# A nanobody interface with a DUF4829 domain-containing protein

The target is a DUF4829 domain-containing protein from Actinomadura.

Target sequence: MSQAAVQVMWTVDAAIDRGQGDAYRRARPFLTPEYAARSDAQPLGAVPSAWRDHRAYARVRLAPQTPEDGVPPDNARTAHRQWEVTVTPVGRDGWKGPSTRAVAFVTLTRGAGDAWRVSGVTTA

Starting nanobody, numbered sequentially along the chain: QVQLVESGGGLVQAEGSLRLSCLVSGDVPSLYLLGWYRQAPGKQREFVARIFSDGVTYYADSVRGRFTISKDNSKKTLYLQMGSLQPEDTAVYYCRLRTVRVYWGQGTQVTVSS

The two are predicted to dock like this:
């Protein structure tokens, strides 16, 4: 669940997206309704001009990490996941931009319908 | 390279207050996690508080309501406002920066006397 959500959230395509916010909206099926509404209010990065110049899209690689110290252990209603996110821009003209890395901190919540949903993502 | 320098530690009476500072210098990415950890003699280092670059905060239960983490982006400084201090808060307090790597400061001693 969290891997798929994070994959979608970071998969930005300069040919169709104005920024990461468009990628987040594609991830809405993975999100709680509350988080989906709140995430629209968060400032997210715009597509860099270099990506637009090359019609670039993100190649995203995810690696799981041990959660930060002090993160509560998983229980029946809440889980925490941490992902290293590596994004390599690939231009449709053959350009390859520098890779960037980030860490995604994901909270998952299990609602009354027993479905796990992403209820929060913070990034470092 | 990244450097973290803590200051503001010292001796304080129980129920007193202290404000710790951590100056962050070097090539720091725009997205990060800053935090405070502490280690009392003979104990493992424990989480105290953290703040993300977007302002989201978390606290250990033992300090919630007494401590406040904050940052000043223009000064590249992380703060920990500690109130209602008790002898069990005595420890070396460490500043921690999390990007894709982890950086630690050298720590500042806080001693709370009864």
């Amino acid at each position: 669940m969290s891997q798929a959500a994070v994959q979608v959230m970071w998969t930005v395509d300069a040919a169709i997206d104005r920024g990461q916010g468009d990628a987040y909206r594609r991830a809405r099926p993975f999100l709680t309704p509350e988080y989906a509404a709140r995430s629209d209010a968060q400032p997210l990065g715009a597509v860099p001009s270099a990506w637009r110049d090359h019609r670039a899209y993100a190649r995203v690689r995810l690696a799981p990490q041990t959660p930060e110290d002090g993160v509560p252990p998983d229980n029946a209603r809440t889980a925490h996941r941490q992902w290293e996110v590596t994004v390599t821009p690939v231009g449709r003209d053959g350009w390859k931009g520098p890779s960037t890395r980030a860490v995604a901190f994901v909270t998952l919540t299990r609602g009354a319908g027993d479905a796990w949903r992403v209820s929060g993502v913070t990034t470092a | 390279q990244v450097q973290l320098v803590e200051s503001g530690g010292g001796l304080v009476q129980a129920e007193g207050s202290l404000r710790l500072s951590c100056l962050v210098s070097g090539d720091v990415p725009s997205l990060y996690l800053l935090g405070w950890y502490r280690q009392a003699p003979g104990k493992q280092r424990e989480f105290v508080a953290r703040i993300f670059s977007d302002g989201v905060t978390y606290y250990a239960d033992s300090v919630r309501g007494r401590f406040t983490i904050s940052k000043d982006n223009s000064k590249k400084t992380l703060y920990l406002q500690m109130g209602s201090l008790q002898p069990e808060d005595t420890a070396v307090y460490y500043c921690r920066l999390r990007t894709v790597r982890v950086y630690w400061g050298q720590g500042t001693q806080v001693t709370v006397s009864s």

All structures and binding effects described here come from computation, not measurement.

## CDR1 and the CDR3 tip

Round 1 puts asparagine in place of the binder's Tyr32, which grazes target Thr123 and Ala124, and arginine in place of Leu33, which rests against target Glu68 and Phe105. Predicted binding shows a large loss relative to the starting parent sequence. No reliable pose emerges. Losing leucine's hydrophobic contact may matter, but either change could be responsible.

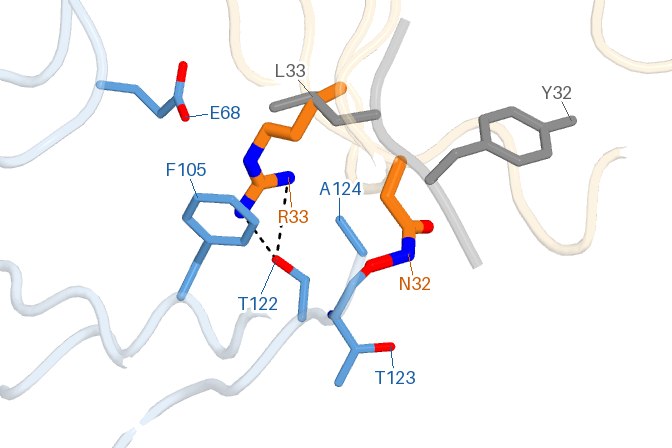
Arg33 and Asn32 near target Glu68, Phe105 and Thr123, with old side chains gray, new ones orange and target residues blue. Throughout, dashed lines are the polar contacts of just the one model drawn; a bond that most other predictions lack is treated as absent in the text.

Round 2 tries proline in place of Val100, which contacts target Arg101 and Ala102, and aspartate in place of the binder's own Arg101, which has no steady partner. Our model estimates that the pair boosts binding. Pro100 keeps valine's contacts, and Asp101 forms a salt bridge with target Arg101. Charge pairing and a stiffer loop could both contribute, and both changes enter the parent sequence.

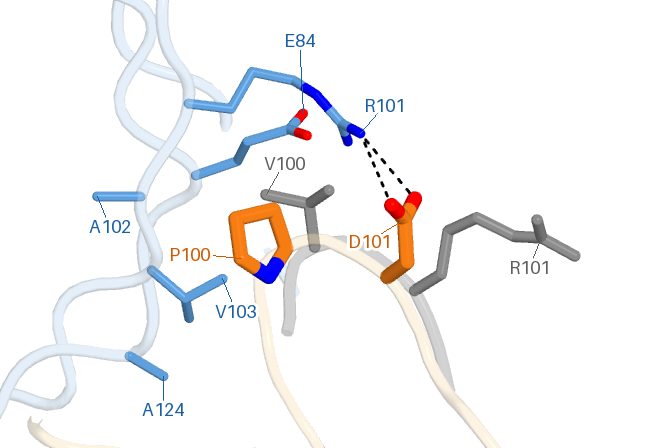
Binder Pro100 and Asp101 near target Arg101 and Ala102.

Round 3 places tyrosine at Arg98, which hydrogen-bonds to target Gln65 and salt-bridges to Glu68, and isoleucine at Pro100, which lies against target Arg101 and Ala102. Predicted affinity stands far below that of the parent sequence, with no dependable pose. The similar valine was tolerated at 100, so suspicion falls on losing arginine.

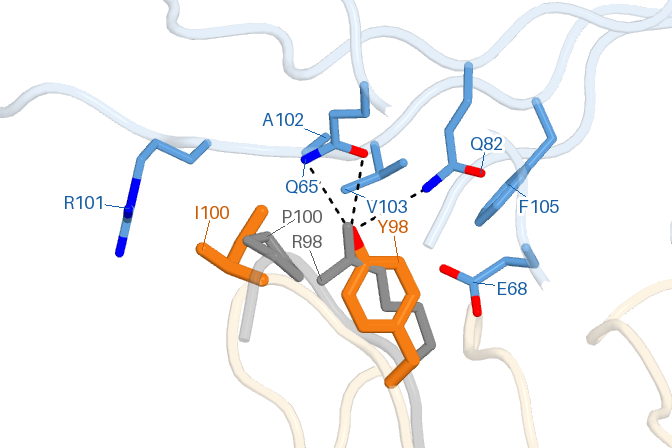
Tyr98 and Ile100 near target Gln65, Glu68 and Arg101.

## Across the three CDRs

Round 4 puts proline in place of Tyr58, which brushes target Gly70, Pro72 and His80. Modelled binding stays put, and the parent sequence is kept. Pro58 only skims Gly70, while binder Arg50 gains a salt bridge to target Glu68. The ring's light contacts seem dispensable here.

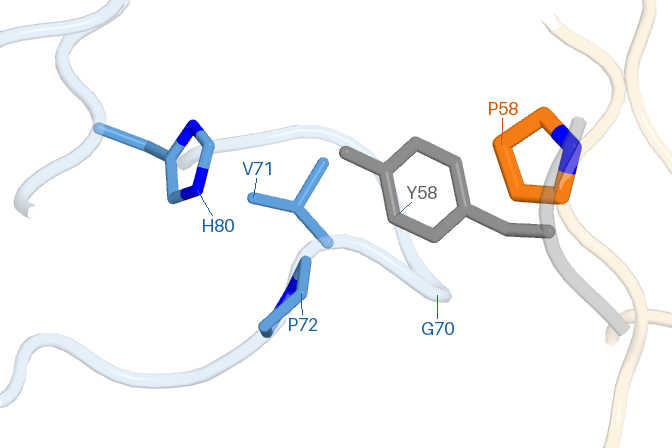
Pro58 near target Gly70, Pro72 and His80.

Round 5 tries isoleucine in place of Leu31, which contacts target Thr123, and tryptophan in place of Asp101, the partner of target Arg101. The predicted result is a large loss, without a trustworthy pose. Tryptophan is bulky and cannot form the salt bridge, a plausible cause, though isoleucine may share the blame.

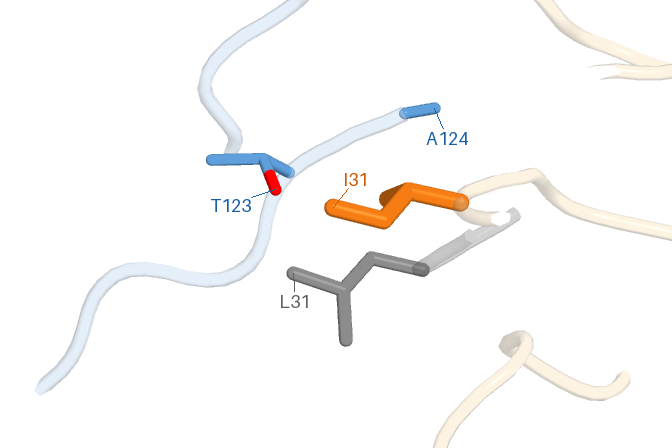
Ile31 near target Thr123 and Ala124.

Round 6 brings phenylalanine in place of Tyr32, lightly touching target Thr123 and Ala124, and serine in place of Arg98, bonded to target Gln65 and Glu68. Our model estimates sharply diminished binding and finds no convincing pose. Serine, short and neutral, probably cannot replace arginine's bonds.

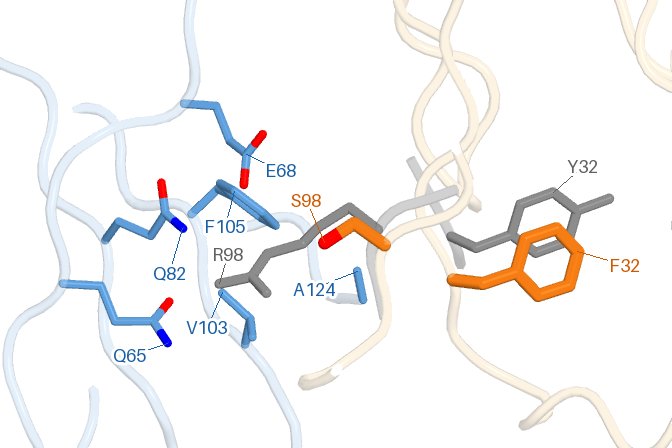
Ser98 and Phe32 near target Gln65, Glu68 and Ala124.

Round 7 puts tyrosine in place of Phe52, which lies against target Phe105 and Thr122, and asparagine in place of Arg98, the partner of target Gln65 and Glu68. Predicted affinity stands far below the parent's, and the pose is uncertain. Asparagine can hydrogen-bond, but its lack of charge and reach may explain the drop.

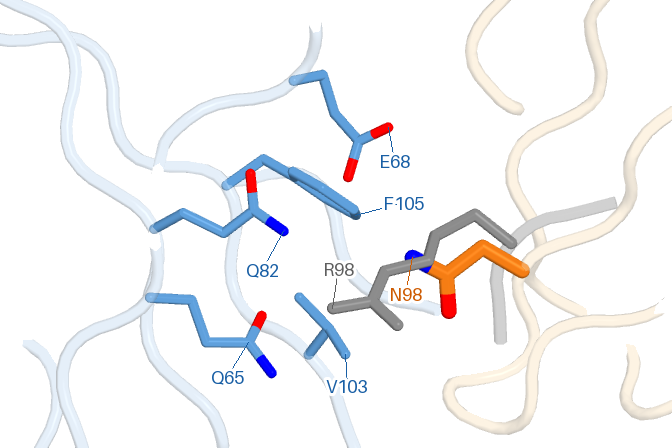
Asn98 near target Gln65 and Glu68.

Round 8 tries lysine in place of Arg98, again at target Gln65 and Glu68, and valine in place of Asp101, paired with target Arg101. Computed binding goes down steeply, leaving no reliable pose. Lysine keeps the charge but lacks arginine's broad hydrogen-bonding group, and valine removes a salt bridge, so either could be the cause.

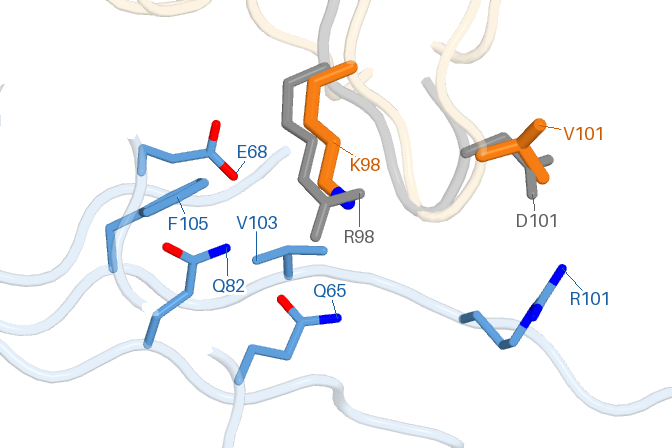
Lys98 and Val101 near target Gln65, Glu68 and Arg101.

## Facing the target's Glu68 loop

Round 9 puts aspartate in place of Arg50, which contacts target Glu68 and hydrogen-bonds to the Asp69 backbone, and glycine in place of Ser53, which grazes target Thr122 and Thr123. Predicted binding shows a large loss, with no credible pose. The acidic loop may repel aspartate, although glycine could also loosen CDR2.

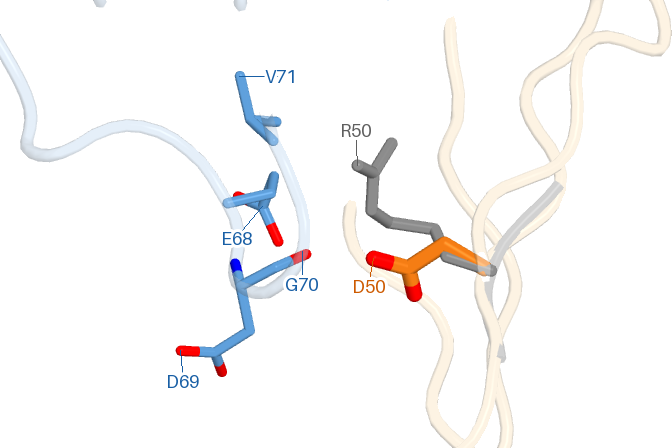
Asp50, laid onto the parent's pose, near target Glu68 and Asp69.

Round 10 tries only glutamine in place of Arg50, the neighbor of target Glu68 and Asp69. Our model estimates that this boosts binding. Gln50 just brushes target Glu68, Gly70 and Val71, while binder Tyr58 settles against Val71. A smaller, neutral side chain may let the loop fit better without repelling it. Gln50 joins the parent sequence.

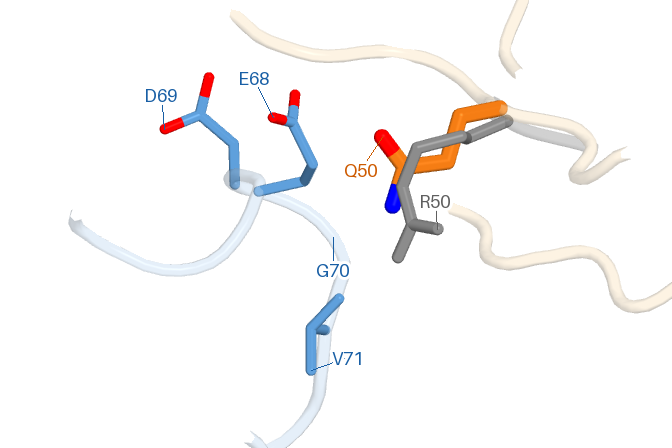
Gln50 near target Glu68, Gly70 and Val71.

Round 11 puts glutamate in place of Arg96, which salt-bridges to target Glu68. Predicted affinity stands far below the parent's, and no dependable pose is found. This lone change likely turns attraction into repulsion.

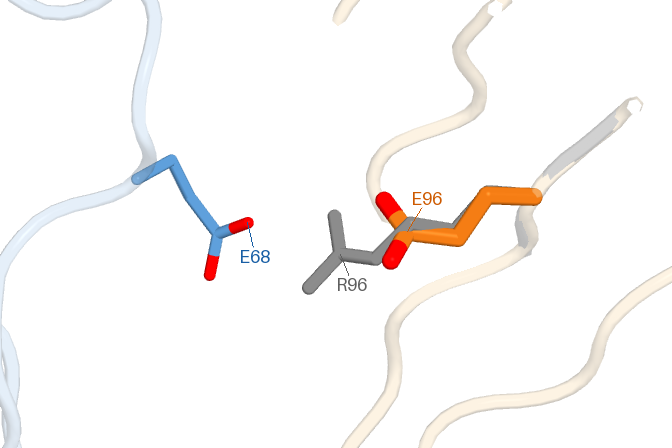
Glu96, laid onto the parent's pose, near target Glu68.

Round 12 combines tyrosine in place of Phe52, now against target Val71 and Phe105, with glutamate in place of Tyr58, which covers target Gly70, Val71 and Pro72. Modelled binding goes down sharply, without a convincing pose. Proline was tolerated at 58, so a new negative charge near the acidic loop is a likelier culprit than the lost ring, though Tyr52 is not cleared.

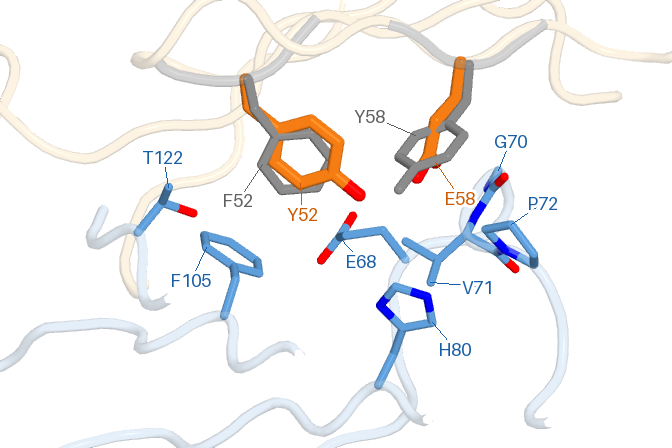
Tyr52 and Glu58, laid onto the parent's pose, near target Gly70, Val71 and Phe105.

## The target's last strand and neighboring loop

Round 13 pairs arginine in place of Leu31, by now without a steady contact, with tyrosine in place of Phe52, against target Val71 and Phe105. The predicted result is a gain over the parent sequence. Arg31 lies along target Thr123 and hydrogen-bonds to it, and Tyr52 meets Phe105 and Thr122. Binder Ser53 gains a hydrogen bond to Thr122, while Tyr58 leaves Val71. The new bonds may explain the gain, and both changes are carried forward. Tyr52 is evidently tolerated here, which points to its companions in rounds 7 and 12.

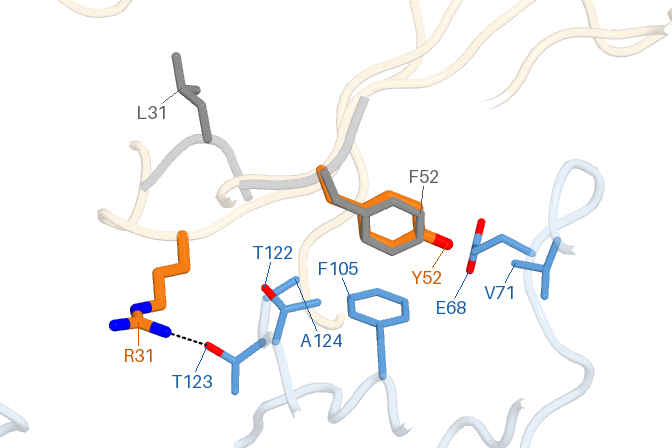
Arg31 and Tyr52 near target Phe105, Thr122 and Thr123.

Round 14 puts phenylalanine in place of both Tyr52, against target Phe105 and Thr122, and Arg98, bonded to target Gln65 and Glu68. Our model estimates greatly diminished binding. The pose shifts, with Phe98 leaning on Glu68 and Phe52 lacking a steady partner. Binder Leu33 loses Phe105, and Tyr37 and Ser53 lose hydrogen bonds to target Asp69 and Thr122. Earlier parents carried Phe52, so losing Arg98 is the likelier cause.

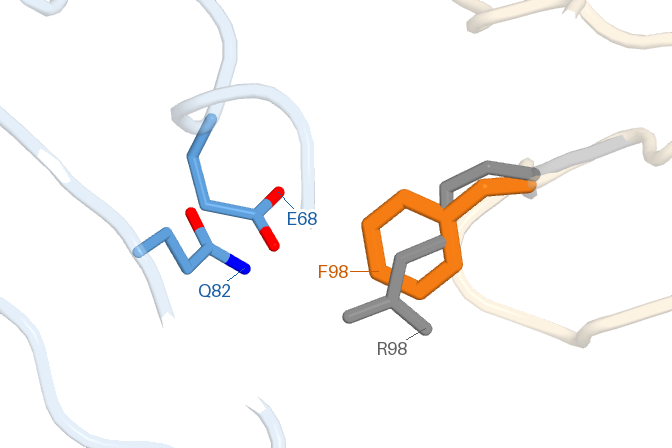
Phe98 near target Glu68 and Gln82, with the parent laid onto the new pose.

Round 15 tries leucine in place of Tyr32, which skims target Thr123 and Ala124. Predicted affinity stands level with the parent's, and the change is not kept. Leu32 touches the same residues lightly, suggesting the ring contributes little. Elsewhere, binder Gln50 hydrogen-bonds to the target's Asp69 backbone, and Tyr58 regains Val71.

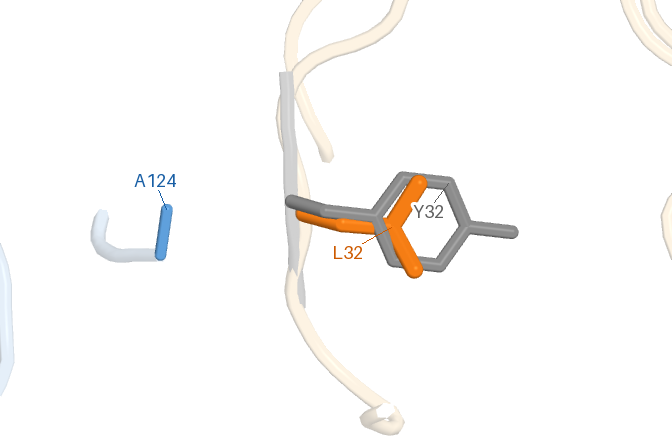
Leu32 near target Ala124.

Round 16 puts methionine in place of Tyr58, which rests on target Gly70 and Pro72. Computed binding stays put, so tyrosine remains. Met58 contacts Gly70 and Val71, while binder Ser53 and Arg98 lose hydrogen bonds to target Thr122 and Gln65. The contacts do not explain why those losses cost so little.

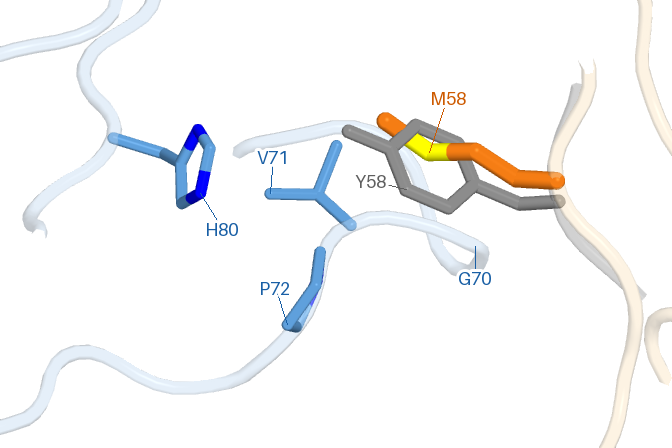
Met58 near target Gly70, Val71 and Pro72.

## The whole interface

The best design comes from round 13 and carries Arg31, Gln50, Tyr52, Pro100 and Asp101. It is predicted to bind far better than the start, with moderate confidence in its interface.

Final sequence: QVQLVESGGGLVQAEGSLRLSCLVSGDVPSRYLLGWYRQAPGKQREFVAQIYSDGVTYYADSVRGRFTISKDNSKKTLYLQMGSLQPEDTAVYYCRLRTPDVYWGQGTQVTVSS

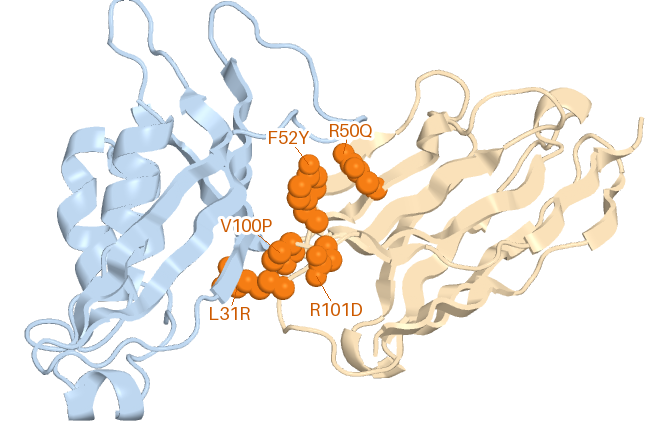
The final complex, with the target pale blue, the binder pale orange and changed side chains as orange spheres.

The predictions favor arginines at binder positions 96 and 98, both paired with target Glu68. Every replacement of Arg98 fares badly, though none is tested alone. They also favor neutral glutamine at 50, Asp101 with Pro100 facing target Arg101, and Arg31 with Tyr52 along the target's last strand, where Ser53 bonds to Thr122.

Binder Leu33 and an aromatic ring at 52 cover target Phe105, while the untested framework residues Tyr37 and Phe47 meet Asp69. Position 32 tolerates leucine, and 58 tolerates proline or methionine. The predictions argue against giving up the CDR3 salt bridges and against acids facing the Glu68 loop, most clearly at 96 and more tentatively at 50 and 58.